The starting design is a 71-residue minibinder that lays two helices against a helical surface of its target, the starvation-inducible DNA-binding protein from the Bacteroidota/Chlorobiota group. All structures and binding effects described here are computed, not measured in a laboratory.

Target sequence: MDIETLNGVSTMEVNIGITEENREKIAEGLSKVLADSYLLYLKTHNYHWNVTGELFHQLHEQFEEQYTELAEAIDEIAERIRAIGFRAPGSFKEFNELTSIEEDVDQPKAKEMVKRLAKANEQVIRTAREALKPANEAEDEATIDLLTERLTVHSKTAWMLRSHLED

Starting binder sequence: VEELRFDLRILRAILRRAEREARREERRLANSGSGSERSWRERRELDELREFIPWLRAAIRRLERAIEEAQ

Modelled complex:
């Protein structure tokens, strides 16, 4: 005897004018953006702790600003997944399976940190662009707006980080 | 061509957001006379946006040309 059957429990279905099939595709895209964002958050946090060298003050502060913004974005992405009726992934195992971001186990120097962060921000951009496709098809304006904000932030961040590599 | 148009729509949306944010930062700085750490970060952010926006416009122009040539 299963508890759902015994209690007659039903959950209120999300009814926002987007089919469940389309909401599932959107949630899959958002889940990949969430995983990338969480791994980028960890990578940026790691570099904030460990950066040394001539540009220490500038990079230490910029990395802090970046991961602080990411923490807010992570919440927004996860809440959107919930709002369209799906469970947000919330474990490192799930993130590792979904992410396109490569983890660090070495000790890069400042220039390599900047290079890797620029590439990681660009990967989040590519992941977010893919997530936009089902959102656009379903005319999910709330998800489109969220993803466009992520694209703007990450595009600016990647551009700025690449500017540090120019001499 | 359709892929390039998708890219163009995205870049234009990014540009509109960056321009809006720059105007917002200009207003915040105009209303703030303090030399606090927060004011310093706001000035830096505005300067970054003022450099990023021309870069975006150039990328958009290049993409517009690529679309014209593909038609």
């Amino acid at each position: 005897m299963d508890i759902e059957t015994l209690n007659g429990v039903s959950t209120m279905e999300v009814n926002i004018g987007i089919t469940e099939e389309n909401r599932e595709k959107i949630a899959e895209g958002l889940s990949k953006v969430l995983a990338d964002s969480y791994l980028l958050y960890l990578k940026t946090h790691n570099y904030h702790w460990n950066v040394t060298g001539e540009l220490f003050h500038q990079l230490h502060e910029q990395f802090e600003e970046q991961y602080t913004e990411l923490a807010e974005a992570i919440d927004e992405i996860a809440e959107r997944i919930r709002a369209i009726g799906f469970r947000a992934p919330g474990s490192f195992k799930e993130f590792n399976e979904l992410t396109s971001i490569e983890e660090d186990v070495d000790q890069p120097k400042a220039k390599e940190m900047v290079k890797r962060l620029a590439k990681a921000n660009e990967q989040v951009i590519r992941t977010a662009r893919e997530a936009l496709k089902p959102a656009n098809e379903a005319e999910d304006e709330a998800t489109i707006d969220l993803l466009t904000e992520r694209l703007t932030v990450h595009s600016k961040t990647a551009w700025m980080l690449r500017s540090h590599l120019e001499d | 061509v359709e892929e390039l148009r998708f890219d163009l729509r995205i870049l234009r949306a990014i540009l509109r957001r960056a321009e809006r944010e720059a105007r917002r930062e200009e207003r915040r700085l105009a209303n703030s006379g303090s030399g606090s750490e927060r004011s310093w970060r706001e000035r830096r952010e505005l300067d970054e946006l003022r450099e990023f926006i021309p870069w975006l416009r150039a990328a958009i122009r290049r993409l517009e040309r690529a679309i014209e040539e593909a038609q």

On the binder's first helix, Phe6, Ile10 and Ile14 form a hydrophobic stripe over target Arg129, Leu132, Lys133, Leu151 and Thr152. Salt bridges flank it, from Asp7 to target Arg129 and from Arg17 to target Asp145.

On the second helix, Glu51, Phe52 and Trp55 gather around target Trp159, while Glu48 and Leu49 meet target Lys156. Binder Arg41 and Arg44 pair with an acidic patch, target Glu61 and Glu65, although binder Glu37 also brings a like charge near Glu61. Every mutation below is in the binder, and each round starts from the best design so far.

Round 1 makes Arg9Met, Glu25Leu, Glu45Asp and Trp55Tyr, and computed binding goes up. Tyr55 keeps an aromatic ring against target Trp159 and adds a hydrogen bond to target Arg162. Met9 only grazes target Leu132 and Asn136, and positions 25 and 45 have no lasting contact before or after. The hydrogen bond is a plausible contributor, but the effects cannot be separated. All four mutations are carried forward.

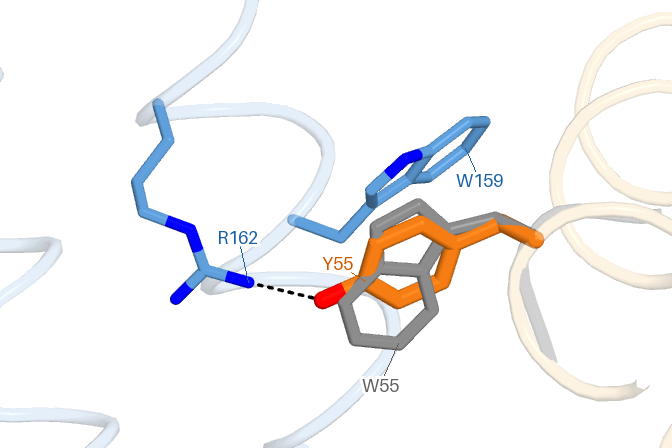
Trp55Tyr beside target Trp159 and Arg162, with the old side chain gray, the new one orange and target residues blue. These views use one predicted model apiece and draw its polar contacts as dashes; some don't hold up in repeat predictions, and the text doesn't count them.

Round 2 tries Arg41Lys, Glu48Trp and Glu69Ala, and the modelled interaction gets much weaker. The binder has no reliable placement, so only the old contacts can guide us. Arg41 bridged to the target's acidic patch, Glu48 paired with target Lys156 and lay against Met160, and Glu69 had no steady partner. Disturbed salt bridges may be responsible, since even lysine cannot copy arginine's broad hydrogen-bonding head. The mutations are dropped.

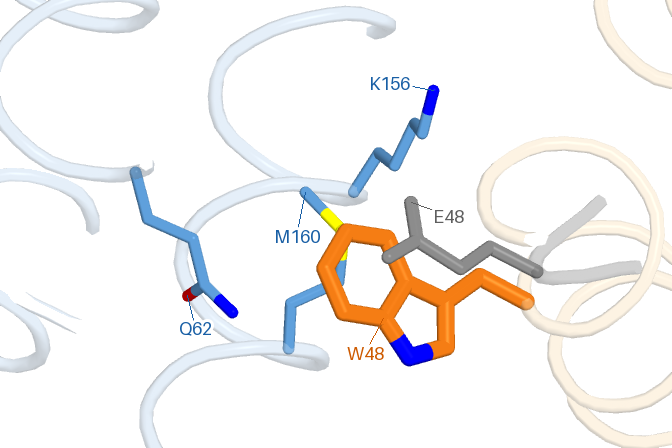
Glu48Trp with target Gln62, Lys156 and Met160.

With Ala18Thr, Leu49Thr and Glu51Gly in round 3, computed binding goes up. Where Leu49 simply rested against target Lys156, the polar Thr49 hydrogen-bonds to it. Thr18, like the alanine, only brushes target Thr152. There are losses too: Gly51 gives up most of the contact with target Trp159, and binder Glu48 loses its salt bridge to Lys156. The contacts therefore do not fully explain the gain. All three mutations join the best design so far.

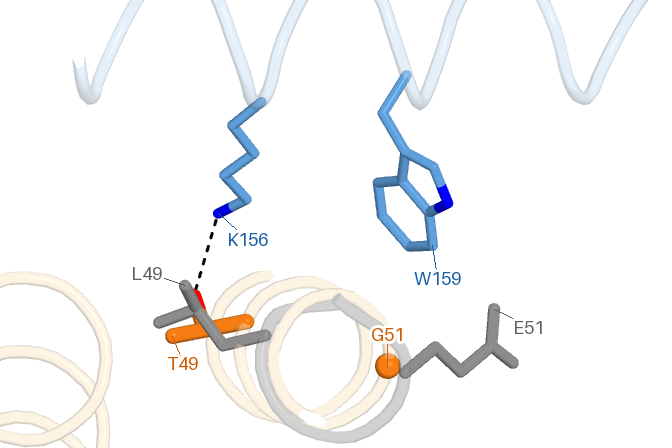
Leu49Thr and Glu51Gly near target Lys156 and Trp159.

Round 4 pairs Arg17Asn with Tyr55Gln, and computed binding goes down. Arg17 formed a salt bridge with target Asp145 while lying along Thr148, Glu149 and Thr152. The short, neutral asparagine reaches only Thr152, albeit with a hydrogen bond. Gln55 still meets target Trp159, but without a ring. Either loss could matter, and neither mutation is kept.

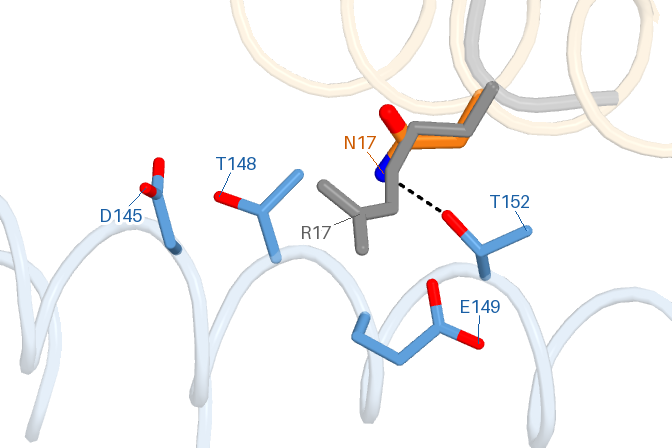
Arg17Asn with target Asp145, Thr148, Glu149 and Thr152.

Round 5 brings Arg17Val, Glu48Met and Phe52Gln, and computed binding drops steeply, leaving no trustworthy pose. Valine cannot pair with target Asp145, and glutamine puts a polar amide where Phe52 covered target Ser155, Lys156 and Trp159. These seem likelier causes than placing methionine near target Met160, but the whole set is discarded.

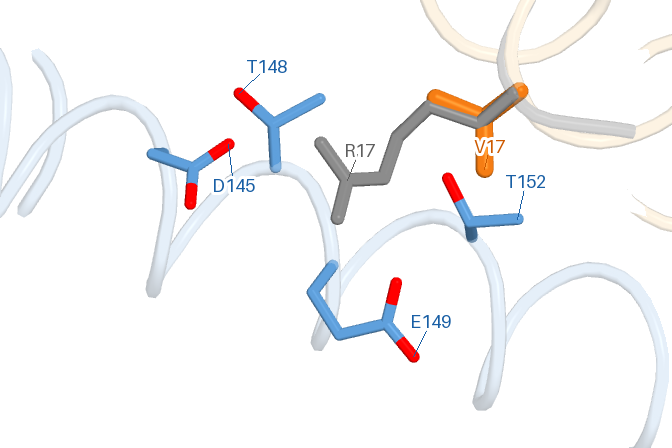
Arg17Val, laid onto the earlier design's pose, with target Asp145, Thr148, Glu149 and Thr152.

Arg44Leu, Thr49Lys and Tyr55Met, in round 6, make the modelled interaction far weaker. Leu44 loses the salt bridges to target Glu61 and Glu65. Lys49 loses the hydrogen bond to target Lys156 and hardly meets that like-charged residue, while Met55 stays against target Trp159. Elsewhere, binder Phe6 slips off target Leu132 and binder Arg17 off target Thr148. Binder Glu48 regains its bridge to Lys156, apparently too little to compensate, and the variant is set aside.

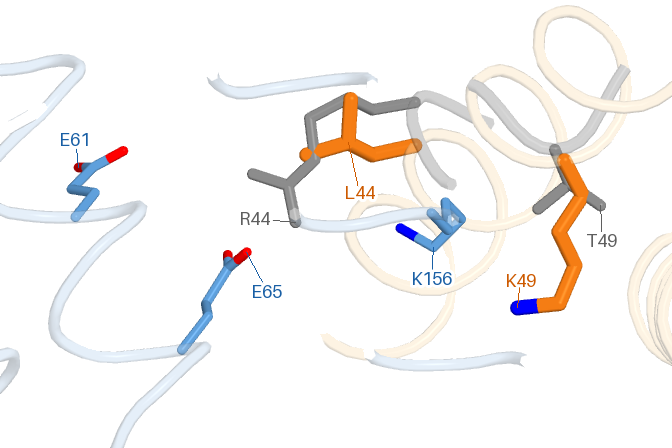
Arg44Leu and Thr49Lys with target Glu61, Glu65 and Lys156.

Round 7 combines Ile14Ala and Arg44Glu, and computed binding goes down sharply. No dependable pose emerges, but the chemistry suggests two reasons. Alanine is probably too small to fill Ile14's place against target Leu151 and Thr152, and Glu44 would face the target's acidic patch with a negative charge. Neither is retained.

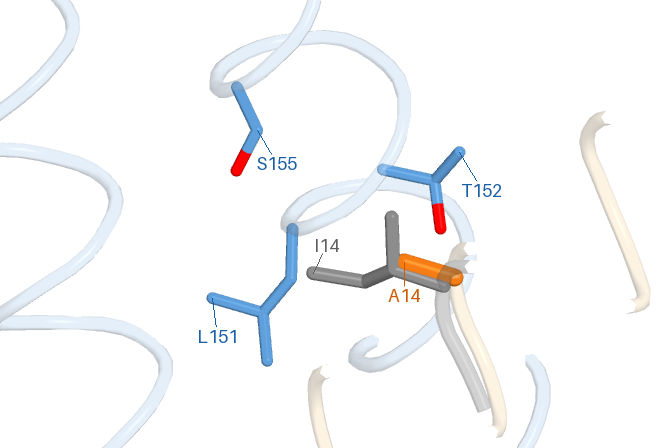
Ile14Ala near target Leu151, Thr152 and Ser155.

In round 8, Phe6Val and Arg44Met leave the modelled interaction weaker. Phe6 lay on target Leu132 and Lys133, and Arg44 paired with the acidic patch, whereas neither replacement holds any steady contact. Valine seems to lack the reach, and methionine lacks the charge. The best design so far stands.

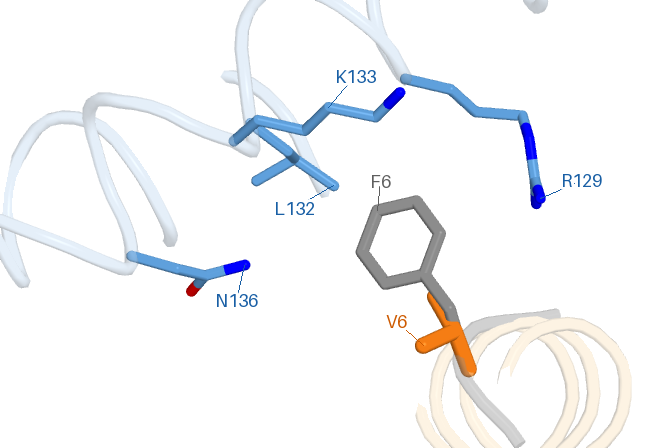
Phe6Val with target Arg129, Leu132, Lys133 and Asn136.

Round 9 tests Phe6Glu and Tyr55Ile, and computed binding falls a long way. A glutamate might be expected to pair with target Lys133, yet Glu6 only skims it and abandons target Leu132. This site appears to reward nonpolar surface more than opposite charge. Ile55 still touches target Trp159, though its missing ring may share the blame. Both mutations are dropped.

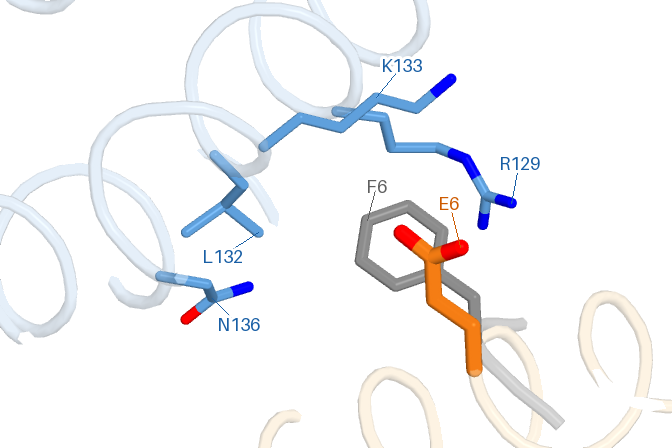
Phe6Glu with target Arg129, Leu132, Lys133 and Asn136.

Round 10 introduces Arg17Lys and Thr49Asp, and computed binding is essentially unchanged. Lys17, also long and positive, preserves the packing along target Thr148, Glu149 and Thr152 and forms salt bridges with Asp145 and Glu149. Asp49 turns the hydrogen bond with target Lys156 into a salt bridge, and binder Glu48 pairs with that lysine again, but binder Arg44 lets go of target Glu61. New surface ion pairs often gain little because charges must shed water to form them, which may apply here. The variant is not adopted.

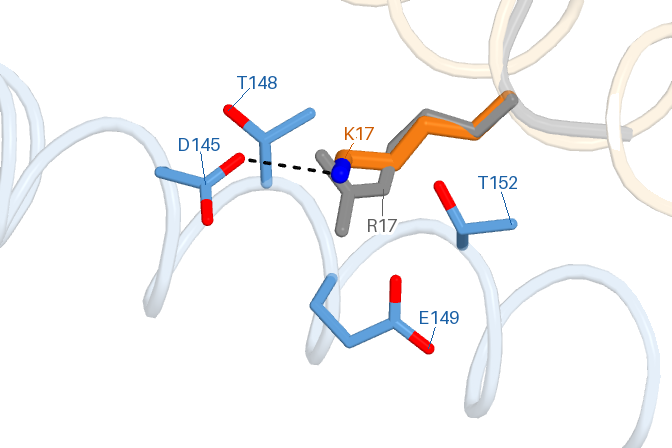
Arg17Lys beside target Asp145, Thr148, Glu149 and Thr152.

After Arg17His, Arg44Ser, Glu48Tyr and Tyr55Ile in round 11, the modelled interaction is much weaker, and the binder cannot be placed with confidence. Histidine is short and mostly neutral, and serine is smaller still, so the bridges to target Asp145, Glu61 and Glu65 probably vanish together. What happens near target Met160 and Trp159 cannot be read. Nothing carries forward.

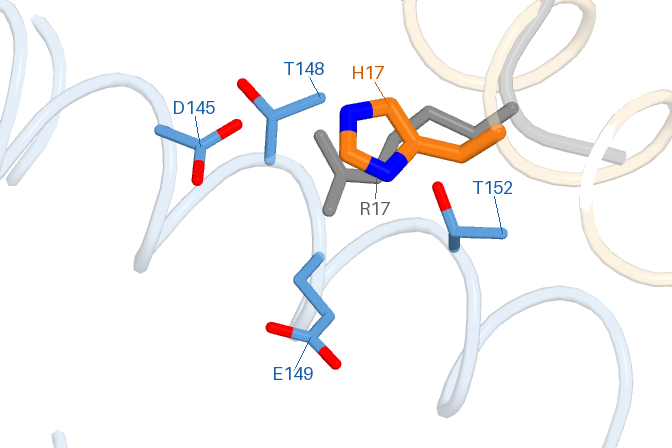
Arg17His with target Asp145, Thr148, Glu149 and Thr152.

Round 12 makes Arg17His, Asp45Met and Phe52Leu, and computed binding goes far down, again without a credible pose. Asp45 was only in glancing contact with target Lys156, so suspicion falls on the other two. Leucine may not match a flat ring against target Trp159, although the lost charge at position 17 could also account for the result. The set is rejected.

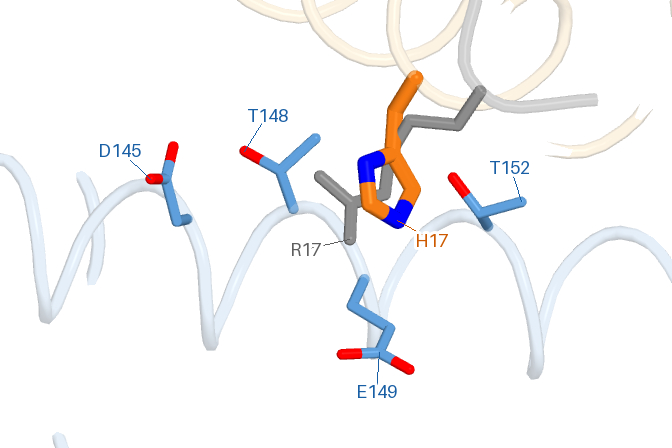
Arg17His shown against target Asp145, Thr148, Glu149 and Thr152.

Round 13 applies Arg44Glu and Phe52Thr, and the modelled interaction weakens greatly. With no reliable complex to inspect, the likely explanation is repulsion from the target's acidic patch, a gap where the small threonine fails to cover target Ser155, Lys156 and Trp159, or both. Neither mutation stays.

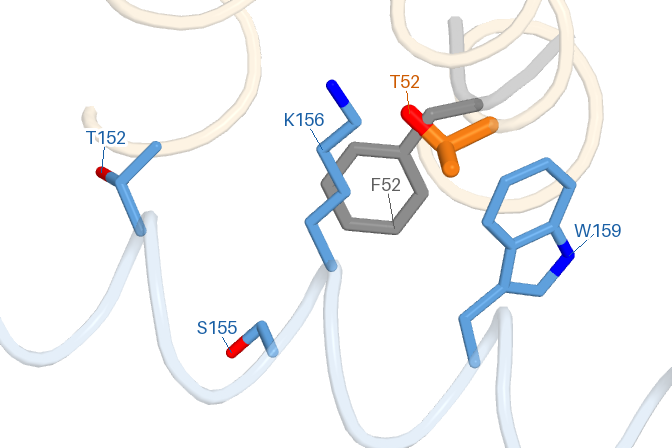
Phe52Thr, overlaid on the earlier design's pose, with target Thr152, Ser155, Lys156 and Trp159.

Asp45Tyr, Phe52Gln and Tyr55Leu follow in round 14, and computed binding drops heavily. The binder finds no settled position even though its interface arginines are intact, which suggests that salt bridges alone cannot hold it. Both rings that met target Trp159 are gone, and a bulky Tyr45 might also crowd target Lys156. The best design so far is unchanged.

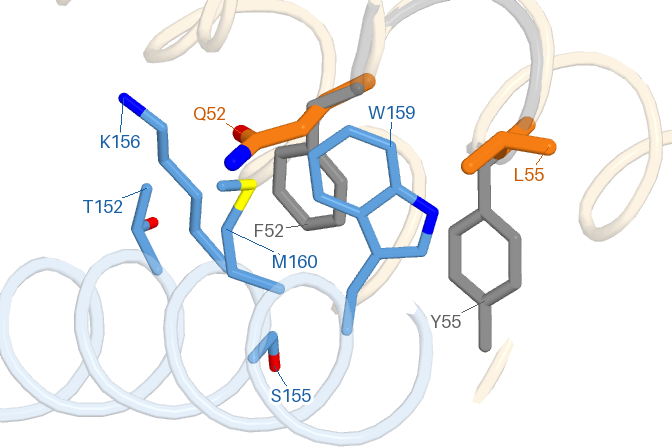
Phe52Gln and Tyr55Leu, laid onto the earlier design's pose, with target Ser155, Lys156, Trp159 and Met160.

Round 15 tries Asp7Arg, Arg17Asn, Arg44Tyr and Thr49Asp, and the modelled interaction gets far weaker. Arg7 lies against target Arg129, putting like charges where a salt bridge was. Asn17 again reaches only target Thr152, and Tyr44 trades the acidic patch for a faint touch on target Gln62. Binder Glu3 now pairs with Arg129, and binder Glu48 and Asp49 with target Lys156, but these bridges seem unable to cover the losses. The mutations are discarded.

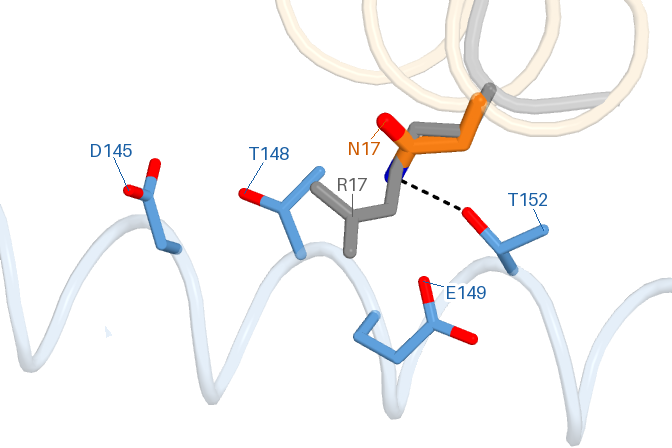
Arg17Asn beside target Asp145, Thr148, Glu149 and Thr152.

Round 16 makes Glu48Trp and Pro54Glu, and computed binding goes up. Glu48 rested only on target Met160, whereas the broad indole of Trp48 spreads over target Trp159, Met160 and Ser163. Binder Tyr55 also recovers its hydrogen bond to target Arg162, which had lapsed. Position 54 has no steady contact either way, but removing a proline may stabilize the helix, so neither mutation earns sole credit. Both are kept. Glu48Trp was also part of round 2, so that setback probably reflects its companions or the earlier background, in which Glu48 still paired with target Lys156.

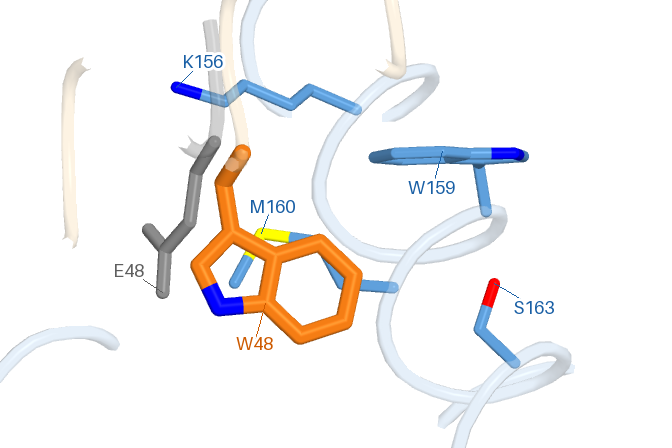
Glu48Trp with target Lys156, Trp159, Met160 and Ser163.

The best design overall carries the mutations of rounds 1, 3 and 16. Its computed binding is far stronger than that of the start, and its interface is predicted with confidence.

Final binder sequence: VEELRFDLMILRAILRRTEREARRLERRLANSGSGSERSWRERRDLDWTRGFIEYLRAAIRRLERAIEEAQ

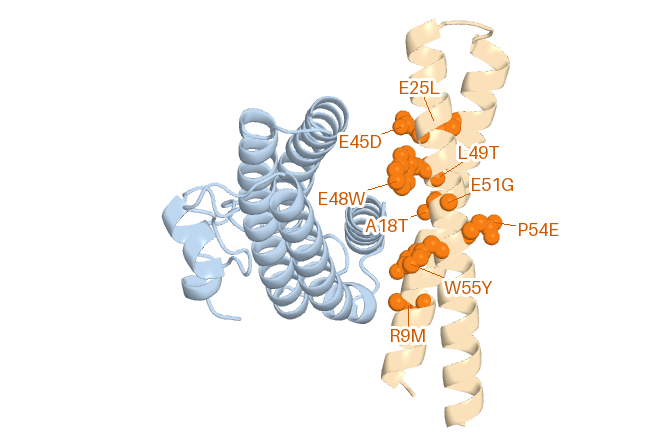
The whole final complex, with the target pale blue, the binder pale orange and side chains that differ from the start as orange spheres.

Because mutations always came in groups, the preferences at each position are inferences. Around target Trp159, the predictions favor an aromatic cluster of binder Trp48, Phe52 and Tyr55, with the tyrosine also reaching target Arg162. Every variant lacking Phe52 loses a reliable pose. Nearby, a small polar residue at position 49, threonine or perhaps aspartate, suits target Lys156. On the first helix, they favor bulky hydrophobic side chains at Phe6 and Ile14, with the untested Ile10 between them.

The predictions also favor matched charges: arginines at binder positions 41 and 44 for target Glu61 and Glu65, arginine or lysine at 17 for target Asp145 and Glu149, and aspartate at 7 for target Arg129. They argue against neutralizing or reversing those charges, shrinking the hydrophobic anchors or making them polar, and relying on new surface salt bridges to repay such losses.